The target is a CxxH/CxxC protein, with this sequence: MNKVNITAHTYVCELPETIQNQIFQECKDTFKSLAFPVDIQEQLDNVKGCKMCDLEDTINVQKYYTK

The binder is an antibody Fv, which starts as: VH: QVQLVQSGAEVKKPGSSVKVSCKASGGSLSDSLISWVRQAPGQGLEWMGWILVRYGTANYAQKFQGRVIITADESSNTAYMELNSLKSEDTAVYYCAKSKVKYNGDILLALADYFEIWGQGTMVTVSS VL: DIVLTQTPLSLPVSLGDQASISCRSSQSVLASNGKTQLHWYLQKPGQSPKLLIYKVSNRASGVPDRFSGSGSGTDFTLKISRVEAEDLGVYFCSQGVDYTDITFGAGTKLELK

Co-folded model of the target and the binder:
């Protein structure tokens, strides 16, 4: 697994798969109190296409950034 | 610039229902969160619930669960709040308010839990 | 529900004074995205509330820089550096840390002495 320099412009799909799944779960958890159509919660591909900066209001992205 | 215009004042008897409308102009409601907030005379603000207009899904404050129905009609660019089984303590000004929502595809990315745009308010008086 | 306690409930001032309004939450309003979901509104007499400050310290569009917000944890403050007549009214804090169950403080009335 190659180390990835993670910045605001890094795409989620460029990250290790375990990190992608963690990000996806955190996105789901942020709005878990809201009623959604059931299938929206299963759409990892929509998160994979985001840059990290697209998630700045969804999750705490700062913990993922490398120096 | 989006504006929210509400229906006119209403006088209701206890036990009846009221339905207040909130029409947007200058923009679409489709990518909006619309809340209903009330204020009894001389009192503070009380959040009743909101609707995620894109999906037509509503969330209600527990105090109002079972008595309030919040809906939206995208074709008329109008949101509605219906309050059932009215009591005198439901006498208040009812506001609709808009928050921003951001999506990427079907994923909700951002939701503002603060209200940037408010309607003018609708006075609902419940008296015998 | 998260209770927001505002102090004072009434704040008499002279024009040109500095004013300070406190909002204390019964529990954390730090959301899982790292944003603190504490906001401020002004309701002038006979008007709808208007957003002043969002996420602790961000001024809404058109809000003068004499308004500033600060705080962390459960203790938050709104300051007005020089009160003007147009600033009179009732100030509310609000929170929505879970993106539902929005609650408001009881309000602080800013009024002339």
């Amino acid at each position: 697994m190659n180390k990835v320099n993670i910045t605001a412009h890094t795409y989620v799909c460029e990250l290790p798969e375990t990190i992608q799944n963690q990000i996806f779960q955190e996105c789901k958890d942020t709005f878990k109190s809201l009623a959604f159509p059931v299938d929206i919660q299963e759409q990892l591909d929509n998160v994979k296409g985001c840059k990290m900066c697209d998630l700045e209001d969804t999750i705490n992205v700062q913990k993922y950034y490398t120096k | 610039q989006v504006q929210l215009v509400q229906s006119g004042a209403e006088v209701k008897k206890p036990g009846s229902s009221v339905k207040v409308s909130c029409k947007a102009s200058g923009g679409s409601l489709s990518d909006s969160l619309i809340s209903w907030v009330r204020q009894a005379p001389g009192q503070g603000l009380e959040w009743m619930g909101w609707i995620l207009v894109r999906y037509g899904t509503a969330n209600y404050a527990q105090k109002f669960q079972g008595r309030v129905i919040i809906t939206a009609d995208e074709s008329s660019n109008t949101a509605y709040m219906e309050l059932n089984s009215l009591k005198s303590e439901d006498t208040a000004v009812y506001y609709c308010a808009k928050s921003k929502v951001k999506y990427n595809g079907d994923i909700l990315l951002a939701l503002a839990d603060y209200f940037e745009i408010w309607g003018q308010g609708t006075m609902v008086t419940v008296s015998s | 529900d998260i209770v927001l306690t505002q102090t004072p409930l009434s704040l008499p001032v002279s024009l040109g004074d500095q004013a300070s309004i406190s909002c204390r939450s019964s529990q954390s309003v730090l959301a899982s995205n790292g944003k603190t979901q504490l906001h401020w509104y002004l309701q002038k007499p006979g008007q709808s509330p208007k957003l002043l400050i969002y996420k602790v310290s961000n001024r809404a569009s058109g809000v003068p820089d004499r308004f500033s917000g600060s705080g962390s944890g459960t203790d938050f403050t709104l300051k007005i550096s020089r009160v003007e007549a147009e600033d009179l009214g009732v100030y509310f804090c609000s929170q929505g840390v879970d993106y539902t169950d929005i609650t408001f403080g009881a309000g602080t009335k800013l009024e002339l002495k």

The site spans target helix residues D29 to F31, S33, Q43, N46, G49 and D54 to T58, with loop residues L34 to F36, C50, I59 and N60. Numbering is sequential along each chain. Antibody residues are marked heavy-chain or light-chain, and unmarked ones are the target's. All structures and changes in binding here are computed, and none has been checked by experiment.

## Heavy-chain 106 and 110

What do heavy-chain D106I and A110M, both in CDR-H3, do to the starting design? The mutant ranks worse. The original aspartate only grazes N46, and the alanine F31 and D57. The mutant cannot be placed reliably, so contacts offer no explanation, and the starting design remains the current lead.

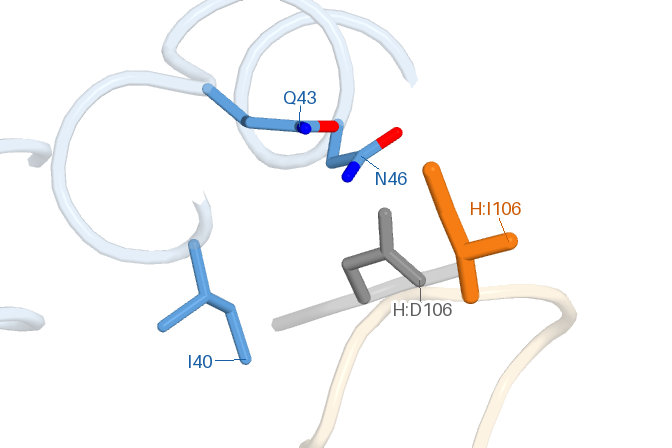
Heavy-chain D106I is laid onto the earlier pose near I40, Q43 and N46, with the old side chain gray, the new orange and target residues blue. The close-ups each come from a single predicted structure, whose polar contacts are dashed; the text follows the consensus of the predictions, so the two can differ.

## Three CDR-H3 positions and CDR-L3

What about heavy-chain N104H, I107T and L108V with light-chain D98G? The modelled interface improves, and this becomes the current lead. Threonine adds hydrogen bonds to Q43 and N46, whose amides plausibly prefer a hydroxyl to isoleucine's hydrocarbon. Histidine keeps C50 but loses a bond to the N46 backbone, valine keeps F36 but leaves F31, and glycine gives up a faint touch on S33. Heavy-chain K102 also gains a salt bridge with D57. No single substitution can claim the credit.

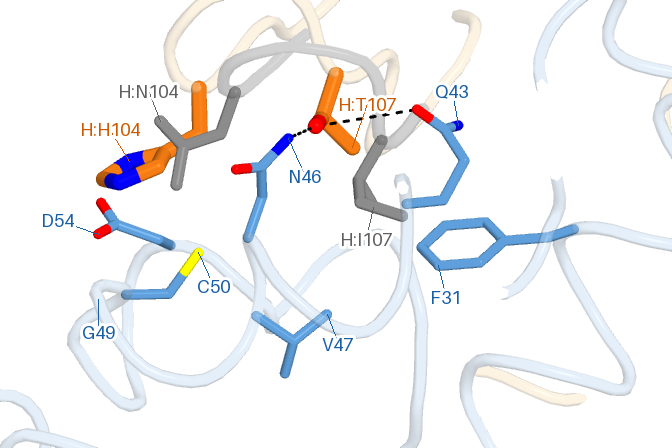
Heavy-chain I107T and N104H are shown with Q43, N46, C50 and D54.

## Heavy-chain 109 and light-chain 33

Can heavy-chain L109M and light-chain N33L exchange polar and aliphatic contacts for others? Predicted binding is far weaker. In the current lead, the leucine rests against F31, D54 and L55, while the asparagine hydrogen-bonds to the D57 backbone, which a leucine side chain cannot do. The mutant has no dependable pose, and either substitution could be responsible.

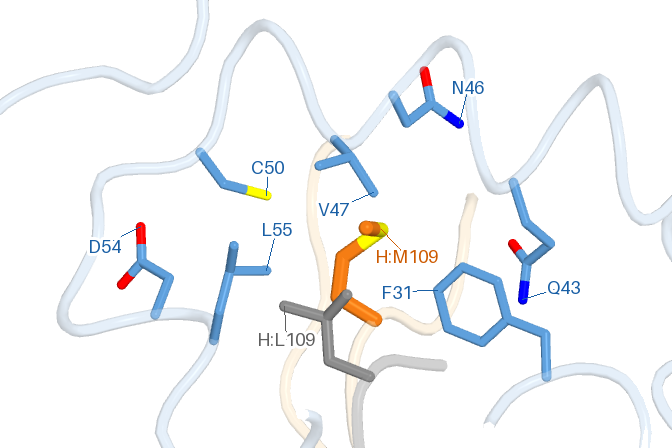
Heavy-chain L109M is shown with F31, C50, D54 and L55.

## Two acidic side chains

How do heavy-chain Y55D and H104E fare? The modelled interface deteriorates. Aspartate loses the CDR-H2 tyrosine's contacts with P37 and V38. Glutamate reaches N46 and C50 but sits near the like charge of D54, and heavy-chain K102 loses its salt bridge. Repulsion from this acidic patch probably contributes.

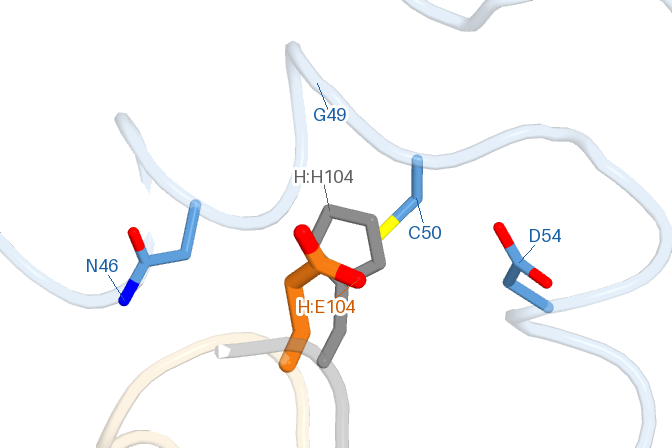
Heavy-chain H104E is shown with N46, C50 and D54.

## Heavy-chain 112 and light-chain 32

What follows from heavy-chain A112L with light-chain S32N? The modelled interaction gets stronger, and both are carried forward. Leucine reaches D57, where alanine had no steady contact, so its extra length may help. The CDR-L1 asparagine, like serine, only brushes the target, now including D29. Light-chain Y99 gains a hydrogen bond to the D57 backbone, while heavy-chain K102 leaves D54.

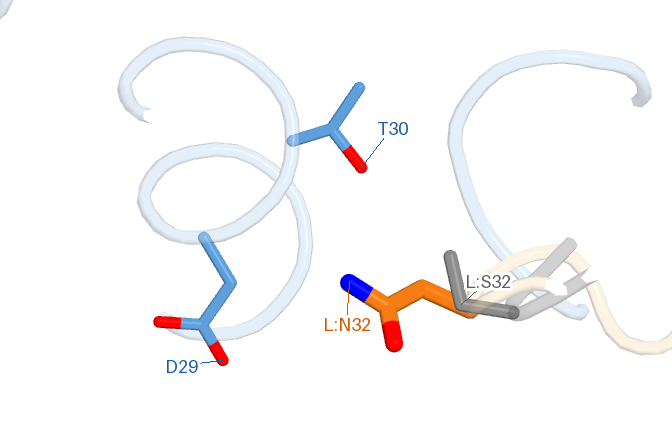
Light-chain S32N is shown with D29 and T30.

## Heavy-chain 107 and light-chain 98

Do heavy-chain T107S and light-chain G98Q make a difference? Predicted binding is essentially unchanged, so the current lead stays. Serine preserves threonine's contacts with Q43 and N46, including the hydrogen bond to N46, suggesting that the hydroxyl matters more than the methyl. Glutamine, like glycine, merely skims S33.

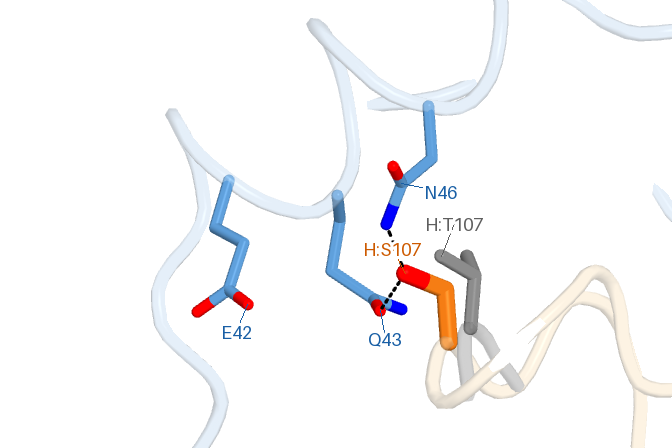
Heavy-chain T107S is shown with E42, Q43 and N46.

## Across both third loops

Where do heavy-chain H104I, V108F and L112K with light-chain G98N take the design? This mutant ranks worse. Phenylalanine adds F31 to valine's contacts with L34 and F36, but isoleucine trades C50 for D54, lysine loses leucine's hold on D57, and asparagine finds no steady partner. Heavy-chain L109 also leaves L55. The added aromatic contact apparently cannot offset the rest.

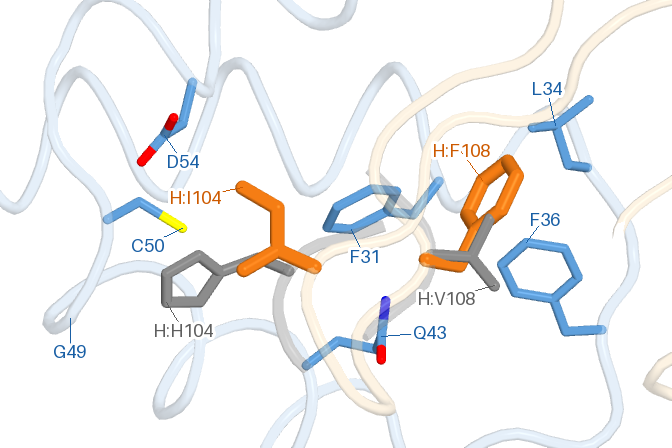
Heavy-chain V108F and H104I are shown with F31, L34, F36, C50 and D54.

## Heavy-chain 55 and light-chain 101

And heavy-chain Y55Q with light-chain D101G? Predicted binding is stronger, making this the current lead. Glutamine lightly meets F36 and P37, where tyrosine by now has no steady contact, and heavy-chain L111 gains F36. Neither aspartate nor glycine engages the target from CDR-L3. Removing a negative charge may suit this acidic site, though these small contact changes settle little.

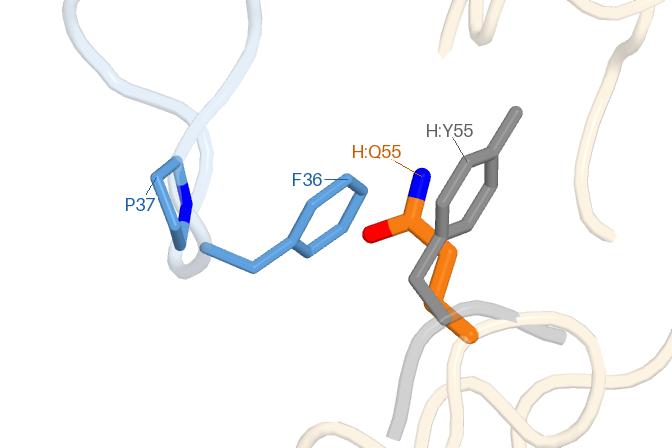
Heavy-chain Y55Q is shown with F36 and P37.

## Heavy-chain 108 and 109

What happens with heavy-chain V108G and L109S? The modelled interface deteriorates sharply, and no reliable pose emerges. Valine had covered L34, and leucine F31, C50, D54 and L55. Glycine and serine probably offer too little hydrocarbon for this largely nonpolar surface. Added flexibility might also disturb the pair's backbone hydrogen bonds to Q43 and T58.

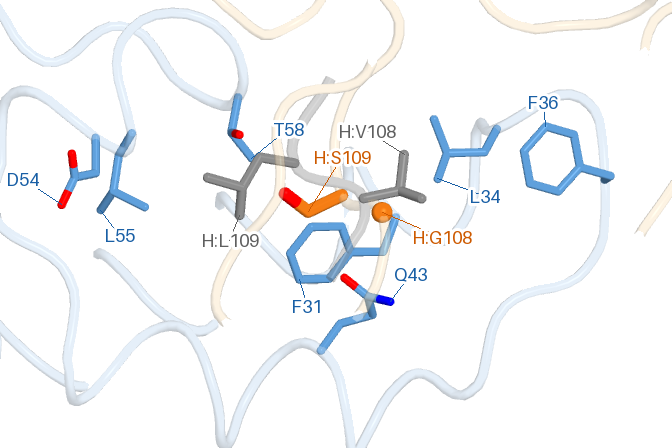
Heavy-chain L109S and V108G are shown with F31, L34, F36 and L55.

## Heavy-chain 55 and 107

What if heavy-chain Q55Y and T107I restore two starting residues? The modelled interaction gets weaker. Tyrosine leans on F36 more fully than glutamine, but heavy-chain L111 loses that contact. Isoleucine still lies against Q43 and N46, without threonine's hydrogen bond. This fits a preference for a hydroxyl there, although the two effects are not separated.

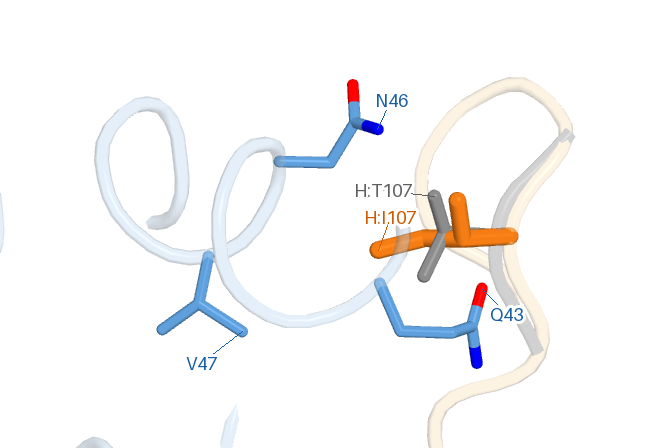
Heavy-chain T107I is shown with Q43, N46 and V47.

## Heavy-chain 108 to 110 and light-chain 35

How do heavy-chain V108I, L109I and A110G combine with light-chain K35N? Predicted binding is weaker. The first isoleucine shifts from L34 to F31 and loses the backbone bond to Q43, while the second lets go of F31. Glycine exchanges alanine's D57 contact for a backbone bond to T58. Asparagine keeps lysine's bond to the E56 backbone but, being neutral, forfeits the D57 salt bridge. Both side-chain shape and charge may be involved.

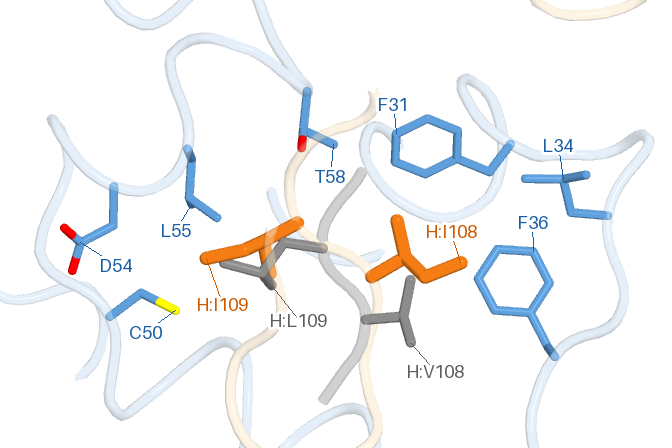
Heavy-chain L109I and V108I are shown with F31, L34, C50 and L55.

## Heavy-chain 57 and light-chain 98

What do heavy-chain T57A and light-chain G98Y change? The mutant ranks about level, and neither is kept. Alanine meets F36 as threonine does, so this CDR-H2 hydroxyl seems dispensable. Tyrosine, despite its size, makes no lasting contact where glycine grazed S33.

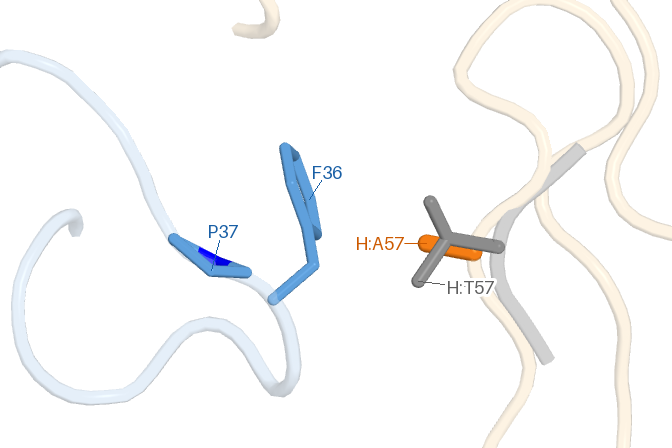
Heavy-chain T57A is shown with F36 and P37.

## Heavy-chain 28 and 113, light-chain 100

What comes of heavy-chain S28T, in CDR-H1, and D113L, in CDR-H3, with light-chain T100G? The modelled interface holds steady. None of these positions keeps contact with the target before or after. Heavy-chain L111 slips off F36 at no evident cost, and the current lead stays.

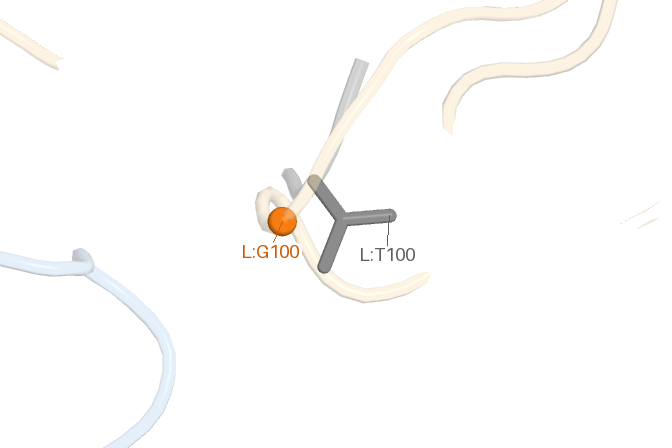
Light-chain T100G is shown, with no target residue near enough to draw.

## Heavy-chain 28 and 113

How do heavy-chain S28T and D113L behave by themselves? Predicted binding matches the current lead's, which is retained. Neither engages the target, while heavy-chain W50 gains A35 and heavy-chain L111 loses F36. Leaving out the light-chain substitution evidently matters little.

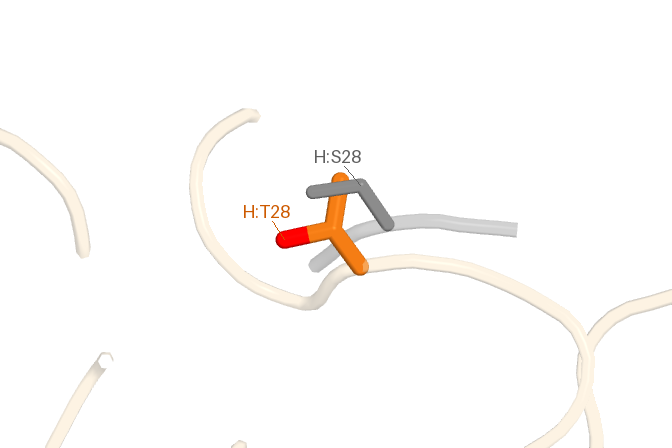
Heavy-chain S28T is shown, with no target residue in drawing range.

## Heavy-chain 28 and 99, light-chain 100

What about heavy-chain S28T and S99G with light-chain T100G? The ranking is much the same, and the set is dropped. None makes steady target contact, including the new glycine at the base of CDR-H3. Light-chain Y99 picks up T30, and heavy-chain L111 loses F36.

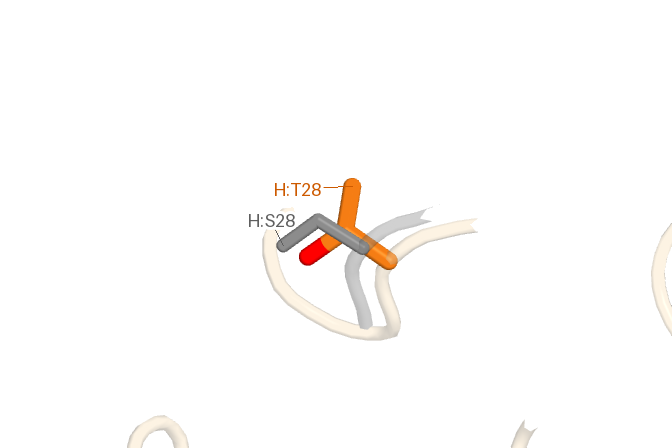
Heavy-chain S28T is shown, with no target residue close by.

## Heavy-chain 28, 99 and 113

And heavy-chain S28T, S99G and D113L together? The modelled interaction gets stronger, and all three enter the current lead. The contacts do not explain it: none of the three engages the target, and light-chain K55 even loses its salt bridge with D57. Since the same set without heavy-chain S99G ranks level, glycine appears to help in this combination, perhaps by altering how CDR-H3 sits.

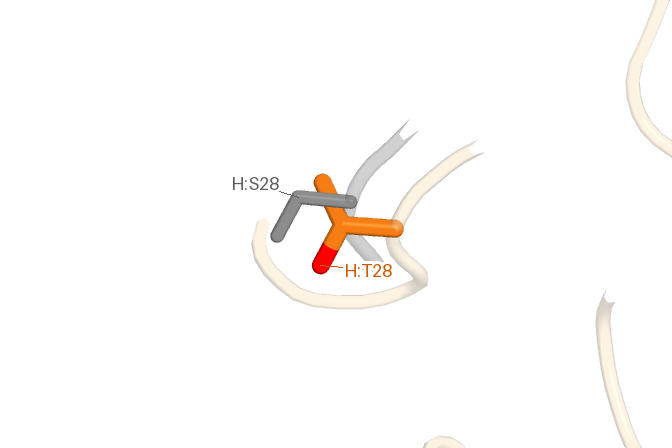
Heavy-chain S28T is shown without target residues, as none lies near.

## Heavy-chain 112 and light-chain 99

What is the effect of heavy-chain L112K with light-chain Y99D? The mutant ranks far worse. Lysine replaces leucine's contact with D57 by a salt bridge. Aspartate touches S33 and A35 and forms a backbone bond with S33, but abandons tyrosine's contacts with T30 and L34. Heavy-chain V108 also leaves L34, and heavy-chain Q55 leaves F36. The new polar bonds seemingly cannot repay the lost packing.

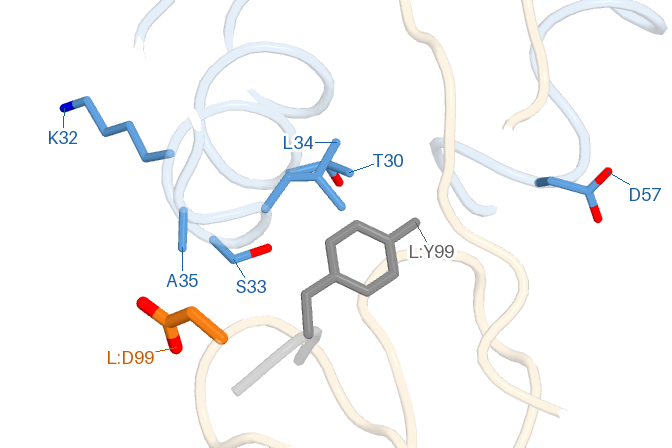
Light-chain Y99D is shown with T30, S33, L34 and A35.

## What the target wants

The best design carries heavy-chain S28T, Y55Q, S99G, N104H, I107T, L108V, A112L and D113L, with light-chain S32N, D98G and D101G. It ranks far better than the start, and its interface is predicted with confidence.

Its sequence is: VH: QVQLVQSGAEVKKPGSSVKVSCKASGGTLSDSLISWVRQAPGQGLEWMGWILVRQGTANYAQKFQGRVIITADESSNTAYMELNSLKSEDTAVYYCAKGKVKYHGDTVLALLLYFEIWGQGTMVTVSS VL: DIVLTQTPLSLPVSLGDQASISCRSSQSVLANNGKTQLHWYLQKPGQSPKLLIYKVSNRASGVPDRFSGSGSGTDFTLKISRVEAEDLGVYFCSQGVGYTGITFGAGTKLELK

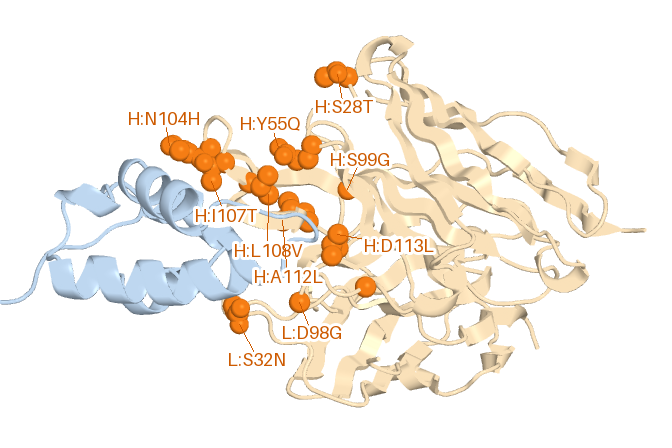
The final complex has the target in pale blue, the binder in pale orange and side chains that differ from the start as orange spheres.

Most substitutions come in groups, so individual preferences are inferred. The predictions favor a nonpolar CDR-H3 core, with heavy-chain L109 against F31, C50 and L55, and heavy-chain V108 against L34 and F36. Beside it, they favor a small hydroxyl side chain at heavy-chain 107 for N46, histidine at heavy-chain 104 against C50, and leucine at heavy-chain 112 against D57.

Around that core, the best model covers F36 with CDR-H2 and L34 with the ring of light-chain Y99. It meets D57 with positive charges from heavy-chain K102 and light-chain K35, and a hydrogen bond from light-chain N33. Heavy-chain 57 and light-chain 98 appear tolerant. The predictions argue against shrinking or reshaping the core, placing an acid near D54, or giving up hydrophobic contacts to gain a salt bridge.